Mutations in a minibinder against ribosomal protein uS8c

The target was small ribosomal subunit protein uS8c from Pentapetalae.

Target sequence: MGRDTILEIINSIRNADRGRKRVVRITSTNITENFVKILFIEGFIENARKHREKNKYYFTLTLRHRRNSKRPYINILNLKRISRPGLRIYSNSQQIPLILGGIGIVILYTSRGIMTDREARLKGIGGELLCYIW

Starting binder sequence: DLIAIAKRRHRAFLRRVKNFMKILKEAGEDDENAKKLLKLLKKEKKTRTKEFKKQIKKLKKLRKKRKNQ

The two are predicted to dock like this:
């Protein structure tokens, strides 16, 4: 349940990244909140609002514009899926791939929730590799 | 160069954390997911700051080595 929801959100982000509005709406749950946190603190989100509709909370996220940047510390959203329905790819904490020498981020689904490759290595936790972002 | 880049990235991270915490605090008292996420953000901020300080120490040591050659 939670894994499939995150994969759907990843697809929505890919579609929004190509779209003119660049907006993603995410239902706020315990699991999706961690994913939204990662997107925000890693700099993929230009603007965000959290709002309530019919006793449910939602995030409305505006993705950062794609542009050619000479500043590698400014995150431009380039997203590639790793795991798909029917093909799950796992790694232990030491075998998690480094993307672009550590500039990119791998998103994992672990027993402790959604986290980045950095967090997973720090905690010594492996998991399913969902996508990487650079 | 590398020290300046690392410092700039850390400042940008701190700004993003502050902004997200503001958004979560505006969600209101009844939002339990927002409260949980605020705690996680505070923890992440501490962890990232410790790692940043270690990174800066390593980069300063490398700078001294090159200067002494």
């Amino acid at each position: 349940m939670g894994r499939d929801t995150i994969l759907e959100i990843i697809n929505s982000i890919r579609n929004a990244d190509r779209g003119r509005k660049r907006v993603v709406r995410i239902t706020s749950t315990n699991i999706t909140e961690n994913f939204v946190k990662i997107l925000f603190i890693e700099g993929f989100i230009e603007n965000a609002r959290k709002h309530r509709e019919k006793n449910k909370y939602y995030f409305t996220l505006t993705l950062r514009h794609r542009r050619n940047s000479k500043r590698p510390y400014i995150n431009i959203l380039n997203l590639k899926r790793i795991s798909r329905p029917g093909l799950r790819i796992y790694s232990n904490s030491q075998q998690i791939p480094l993307i672009l020498g550590g500039i990119g981020i791998v998103i994992l689904y672990t027993s402790r929730g959604i986290m980045t490759d950095r967090e997973a290595r720090l905690k010594g936790i492996g998991g399913e590799l969902l996508c990487y972002i650079w | 160069d590398l020290i300046a880049i690392a410092k700039r990235r850390h400042r940008a991270f701190l700004r993003r954390v502050k902004n997200f915490m503001k958004i979560l605090k505006e969600a209101g008292e009844d939002d339990e997911n927002a409260k949980k996420l605020l705690k996680l953000l505070k923890k992440e901020k501490k962890t990232r700051t410790k790692e940043f300080k270690k990174q800066i120490k390593k980069l300063k040591k490398l700078r001294k080595k090159r200067k002494n050659q």

All structures and binding effects described here were predicted by computation, and none was measured.

The first variant changed phenylalanine 20 to proline and leucine 24 to alanine in the binder's first helix. Phe20 had rested against target Val36, Lys37, Phe40 and Phe59, and Leu24 against Phe59. The pair underperformed the starting design in silico. No reliable bound arrangement emerged. Lost hydrophobic surface and a helix distorted by proline were plausible causes, but the two mutations could not be judged separately.

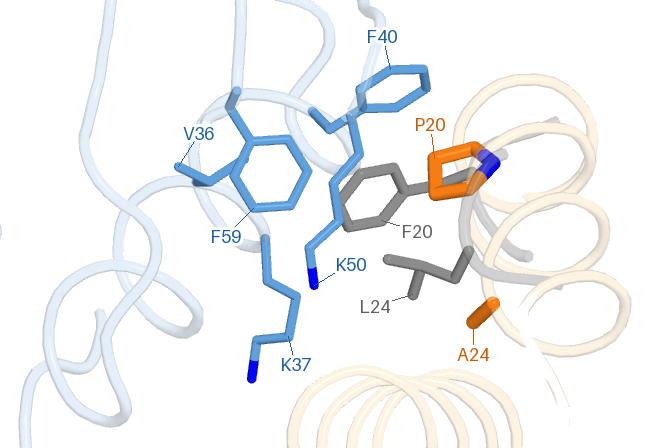
Phenylalanine 20 to proline and leucine 24 to alanine near target Phe40 and Phe59, with old side chains gray, new ones orange and target residues blue. Throughout, dashed lines are the polar contacts of just the one model drawn; the text counts only contacts that most of the models share.

Arginine 16 to serine altered a first-helix residue that touched target Ile41 and Gly43 and hydrogen-bonded to the Ile41 backbone. Predicted affinity was lower, and the binder's placement became uncertain. Serine was probably too short to reach that backbone or replace arginine's packing.

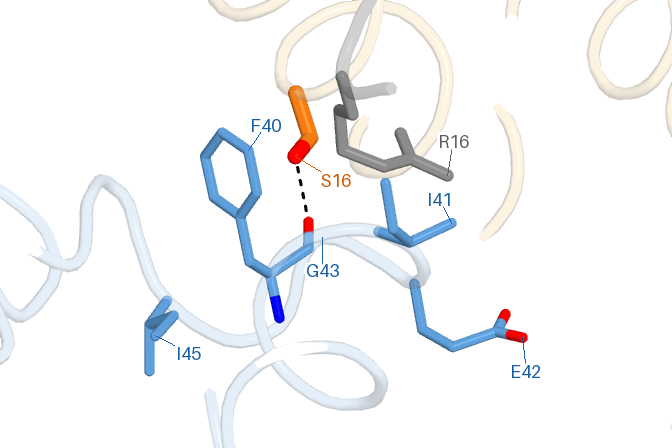
Arginine 16 to serine beside target Ile41 and Gly43.

In the second helix, glutamate 44 to arginine reversed a charge that formed a salt bridge with target Arg118 while lying near target Glu119. The calculation disfavored this variant and gave it no dependable binding geometry. Any attraction to Glu119 apparently failed to offset placing a positive charge beside Arg118.

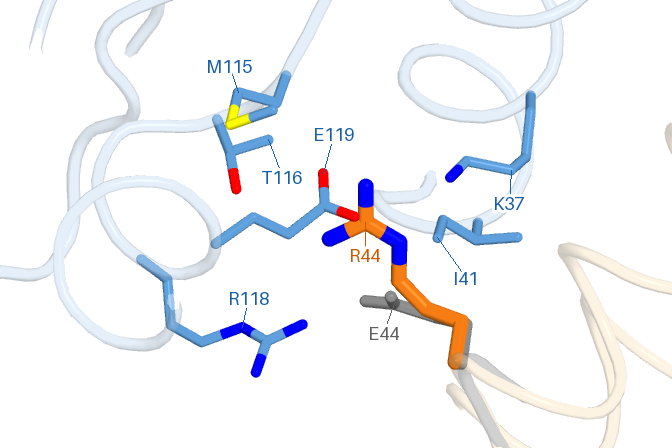
Glutamate 44 to arginine near target Arg118 and Glu119.

Glutamate 44 to isoleucine instead removed the charge lying near target Arg118 and Glu119. This mutation was predicted to destabilize the complex, whose structure was left in doubt. With the rest of the binder unchanged, a hydrocarbon side chain seemingly could not repay the loss of the salt bridge.

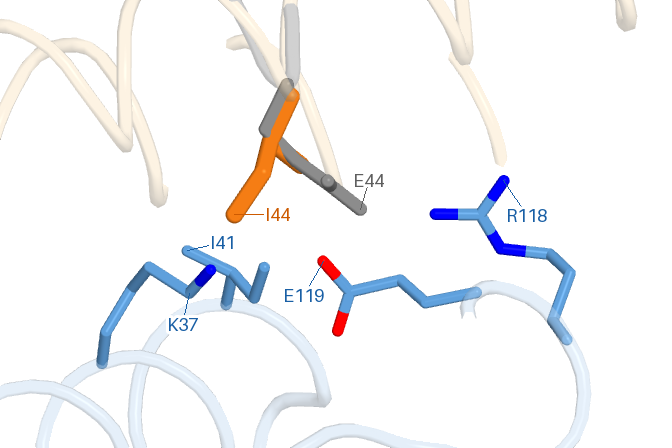
Glutamate 44 to isoleucine near target Lys37, Ile41 and Arg118.

Isoleucine 23 to tryptophan enlarged a first-helix residue lying against target Phe40 and Ala48. The variant underperformed in silico. Its contacts could not be assigned with confidence, but the indole ring may have been too bulky for a space that accommodated isoleucine.

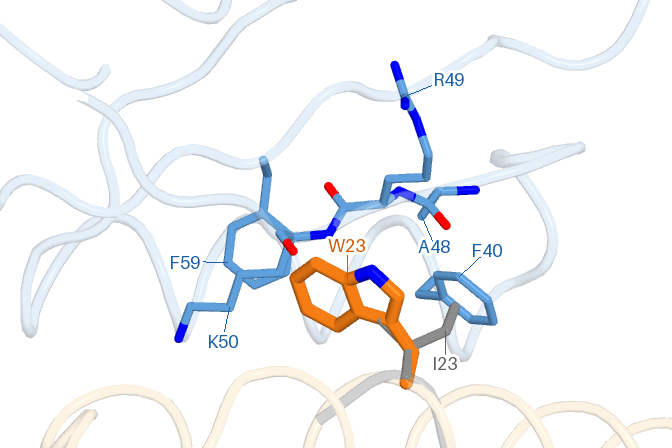
Isoleucine 23 to tryptophan beside target Phe40 and Ala48.

Alanine 27 to serine added a hydroxyl late in the first helix, where the binder touched target Lys50. Predicted affinity was higher, and this variant replaced the starting design as the incumbent. Ser27 kept the Lys50 contact, while distant binder Glu51 gained one with target Leu122. A small polar group may have suited the lysine's surroundings, although no new hydrogen bond appeared at Ser27.

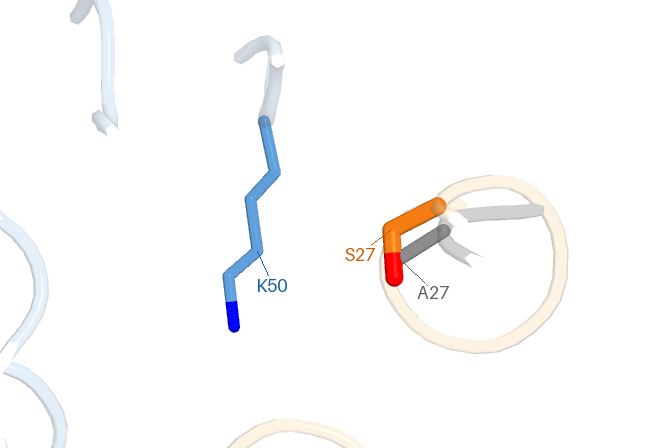
Alanine 27 to serine next to target Lys50.

On this background, glutamate 44 to isoleucine was combined with lysine 58 to arginine. Glu44 had touched target Ile41 and paired with target Arg118, whereas Lys58, farther along the second helix, had no consistent partner. The calculation strongly disfavored the combination and could not place it reliably. An uncompensated loss of the salt bridge was again plausible, though Arg58 might also have contributed.

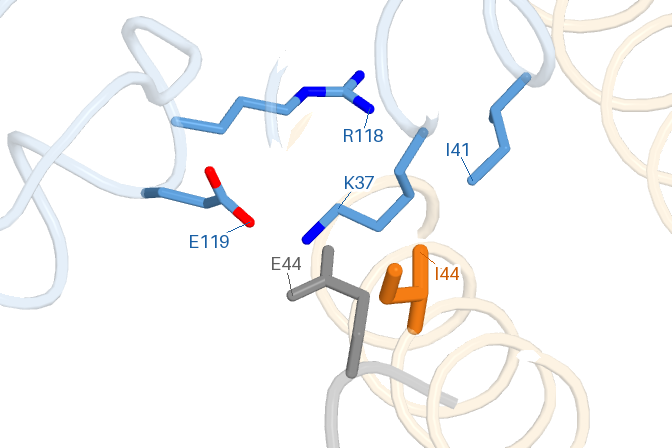
Glutamate 44 to isoleucine beside target Ile41 and Arg118.

Asparagine 33 to aspartate put a charge early in the second helix, at a residue that contacted target Glu33. Predicted affinity was much lower than the incumbent's, with no well-defined complex. Repulsion between the two carboxylates may have been costly in this particular background.

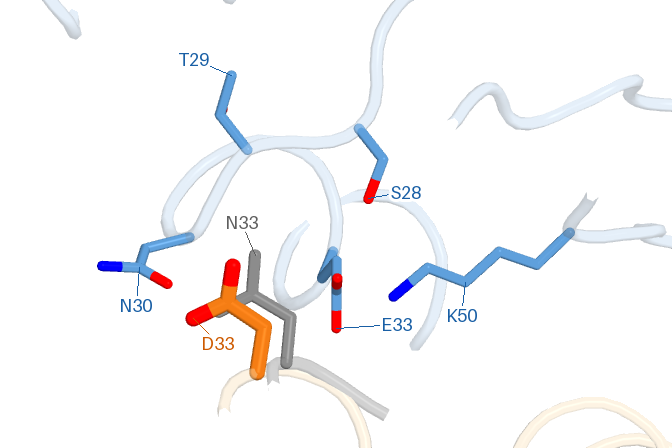
Asparagine 33 to aspartate near target Asn30 and Glu33.

Aspartate 30 to tryptophan changed the loop between the binder's helices. In the incumbent, Asp30 formed a salt bridge with target Arg52 and a hydrogen bond with target Tyr57. The variant underperformed by a wide margin in silico, and its docking was uncertain. A large neutral ring presumably could not stand in for the carboxylate.

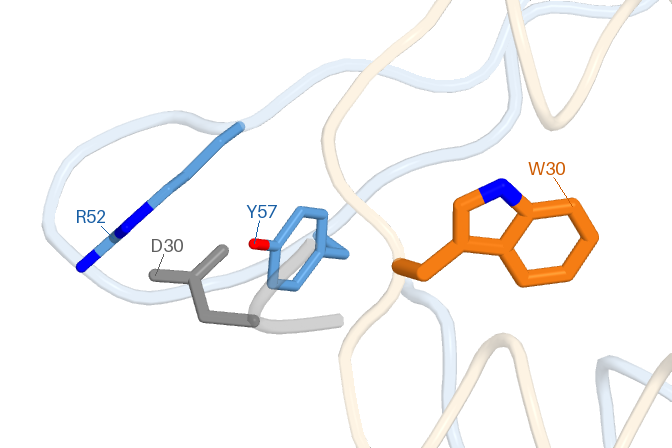
Aspartate 30 to tryptophan beside target Arg52 and Tyr57.

Leucine 40 to serine shortened a second-helix side chain that only grazed target Asn34. The calculation favored it, and Ser40 joined Ser27 in the incumbent. The new hydroxyl hydrogen-bonded to target Lys37. The likely benefit was the exchange of an underused hydrophobic group for a specific polar contact.

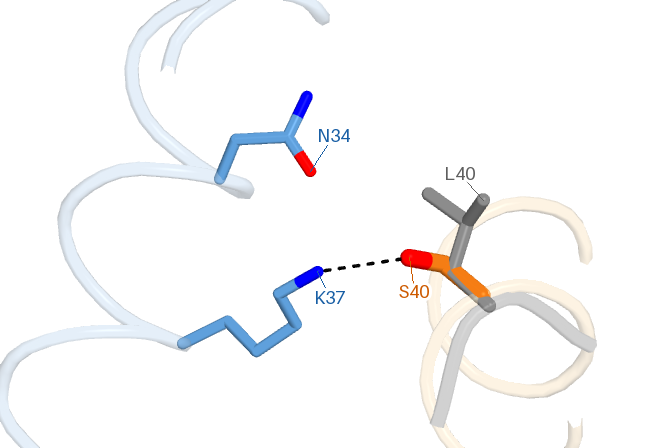
Leucine 40 to serine near target Asn34 and Lys37.

Aspartate 31 to glutamate lengthened a loop residue that paired with target Lys50, lay against target Tyr57 and sat near target Glu33. The mutation was predicted to destabilize the complex. Glu31 held no lasting contact, and binder Glu44 now lay near the like charge of target Glu42. Since charge was conserved, the loop seemed to depend on aspartate's shorter reach.

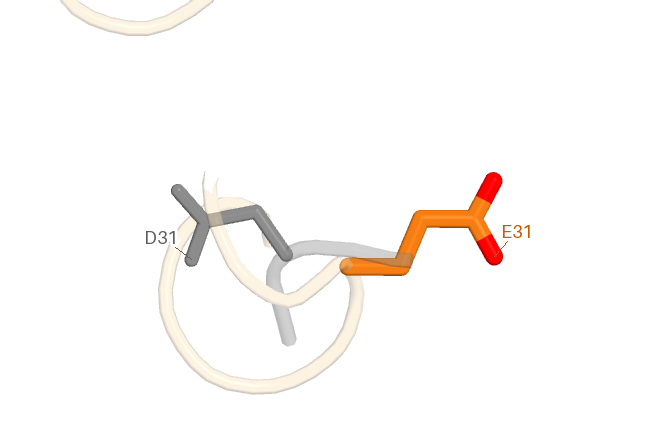
Aspartate 31 to glutamate, with no target residue close enough to be drawn.

Asparagine 33 to aspartate was then tried with Ser40 present, again replacing an amide that touched target Glu33. It outperformed the incumbent in silico and was carried forward. Asp33 lay near that acidic residue, but binder Leu41 gained packing against target Ile41, and target Lys37 traded its hydrogen bond with binder Ser40 for a salt bridge with binder Glu44. These shifts may have outweighed the repulsion, although the contacts did not fully explain why Ser40 reversed the earlier result.

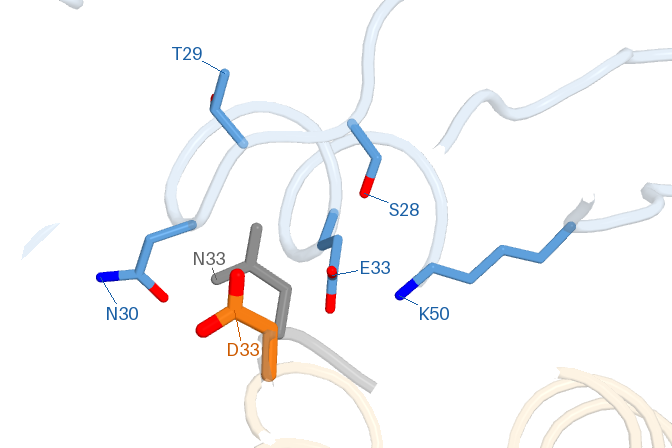
Asparagine 33 to aspartate near target Thr29, Asn30 and Glu33.

Phenylalanine 20 to methionine replaced the ring seated among target Val36, Lys37, Phe40 and Phe59. Much lower predicted affinity followed, and no trustworthy binding mode was found. Methionine is hydrophobic and suits helices, so the loss suggested that this site needed the ring's breadth and rigidity.

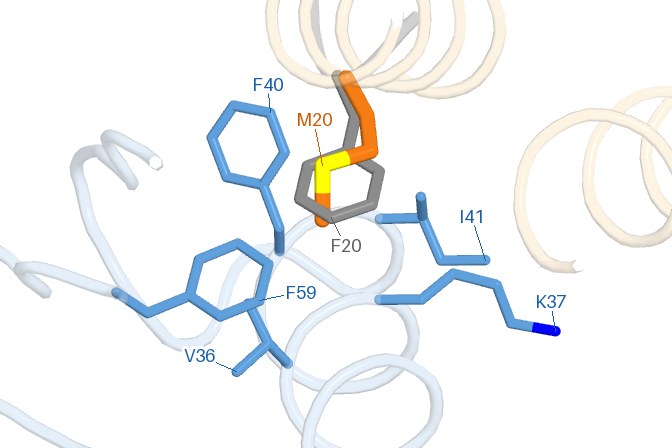
Phenylalanine 20 to methionine among target Val36, Lys37, Phe40 and Phe59.

Leucine 41 to glutamate placed an acid where the second helix leaned on target Lys37 and Ile41. It was strongly disfavored by the calculation, which left the interface unresolved. Although glutamate can pair with lysine, this position probably needed nonpolar contact with Ile41 and the lysine's hydrocarbon stem.

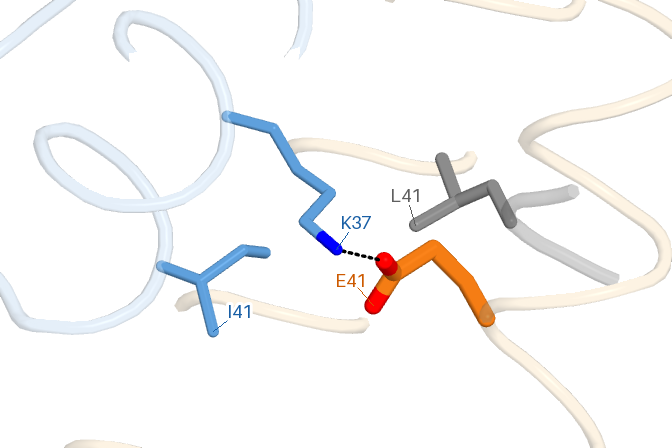
Leucine 41 to glutamate beside target Lys37 and Ile41.

Aspartate 31 to methionine came together with arginine 48 to asparagine. Asp31 had engaged target Lys50 and Tyr57, while Arg48, in the second helix, paired with target Glu42 and lay against target Arg118. The variant greatly underperformed in silico, without a settled orientation. Removing salt bridges at both ends of the interface was a likely cause, but neither mutation's share was known.

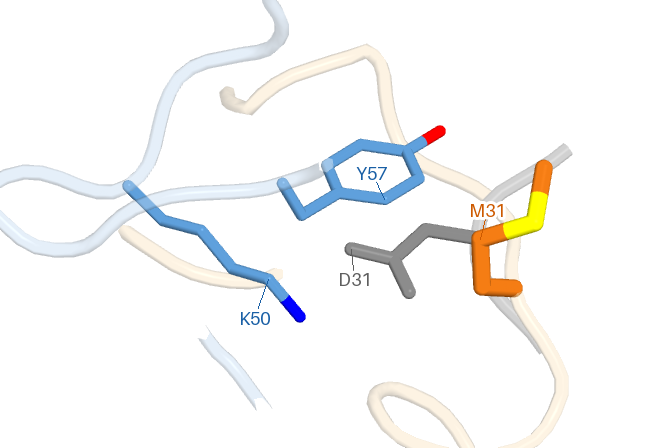
Aspartate 31 to methionine near target Lys50 and Tyr57.

Glutamate 44 to aspartate shortened the acid that now bridged target Lys37 and Arg118. Predicted affinity was lower. Asp44 kept the Lys37 bridge and stayed near target Glu119, but lost Arg118, and binder Arg48 also ceased to pack against that arginine. Binder Ser40 regained its hydrogen bond to Lys37. The shorter acid seemingly retained the repulsion from Glu119 with less attraction in return.

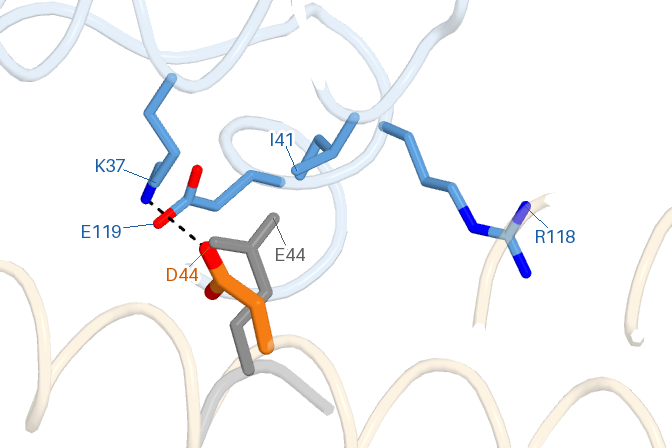
Glutamate 44 to aspartate near target Lys37, Arg118 and Glu119.

Arginine 16 to glutamate reversed the charge of a residue that touched target Phe40, Ile41 and Gly43 and hydrogen-bonded to the Ile41 backbone. This was predicted to destabilize the complex severely, and no firm placement resulted. Glutamate cannot donate a hydrogen bond to a backbone carbonyl, so this result, like that for serine, pointed to a need for a long donor.

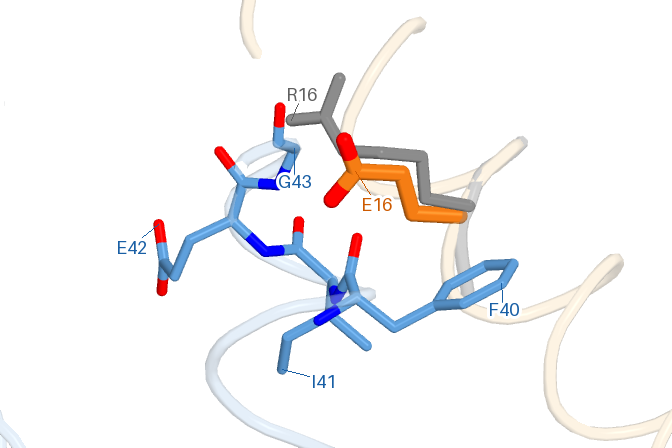
Arginine 16 to glutamate near target Phe40, Ile41 and Gly43.

Leucine 37 to threonine was paired with glutamate 44 to isoleucine in the second helix. Leu37 had lain against target Glu33 and Lys37, and Glu44 had bridged target Lys37 and Arg118. The pair was favored by the calculation and became the incumbent. Thr37 kept the packing and added a hydrogen bond to Glu33, while Ile44 rested on Lys37. Binder Ser40 again hydrogen-bonded to that lysine, and binder Asp33 left the vicinity of Glu33 and touched target Asn30. These gains may have offset the lost salt bridges. Isoleucine had underperformed in earlier backgrounds and threonine was never tested alone, so neither could take sole credit.

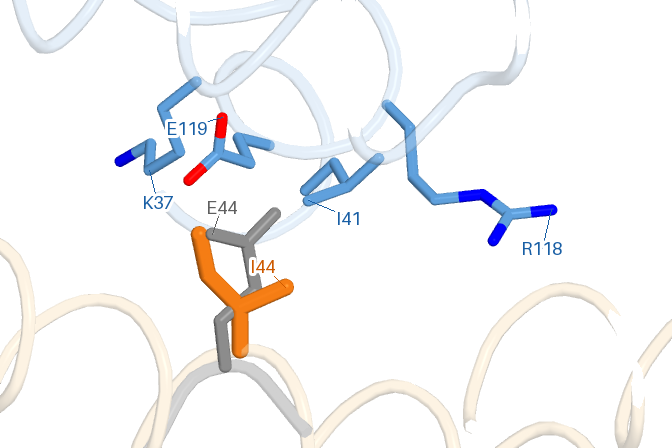
Glutamate 44 to isoleucine among target Lys37, Ile41, Arg118 and Glu119.

That variant was the best overall, with predicted affinity far higher than the starting design's. It carried alanine 27 to serine, asparagine 33 to aspartate, leucine 37 to threonine, leucine 40 to serine and glutamate 44 to isoleucine.

Final binder sequence: DLIAIAKRRHRAFLRRVKNFMKILKESGEDDEDAKKTLKSLKKIKKTRTKEFKKQIKKLKKLRKKRKNQ

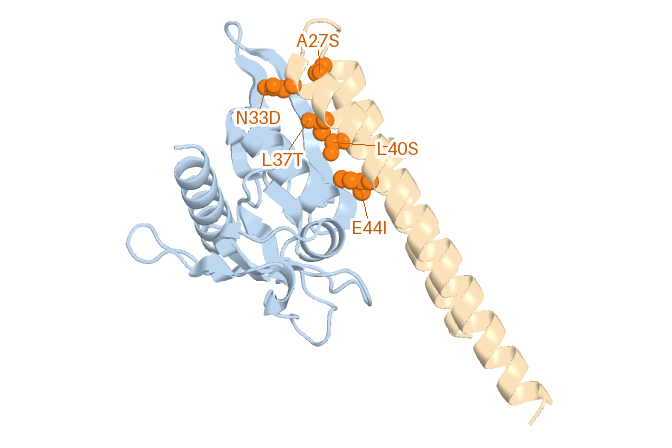
The final complex, with the target pale blue, the binder pale orange and side chains that differ from the start as orange spheres.

The predictions favored a binder that covered target Val36, Phe40, Ile41 and Phe59 with well-fitted nonpolar groups: an aromatic ring at binder position 20 and aliphatic side chains at 23 and 41, supported by Phe13 and Val17. Around this core, they favored a long hydrogen-bond donor at 16, serine at 27, and loop aspartates at 30 and 31, although only Asp31 of that pair kept a steady contact in the final model. Binder Arg48 and Glu51 supplied salt bridges to target Glu42 and Arg118, but were not tested individually. Small hydroxyl side chains at binder positions 37 and 40 suited target Glu33 and Lys37.

The calculations argued against removing the ring at binder position 20, placing tryptophan at 23 or 30, lengthening the acid at 31, or introducing an acid at 16 or 41. Arginine and aspartate were both disfavored at 44. Aspartate at 33 and isoleucine at 44 appeared in favored designs only alongside other second-helix mutations, so their predicted value depended on the surrounding sequence.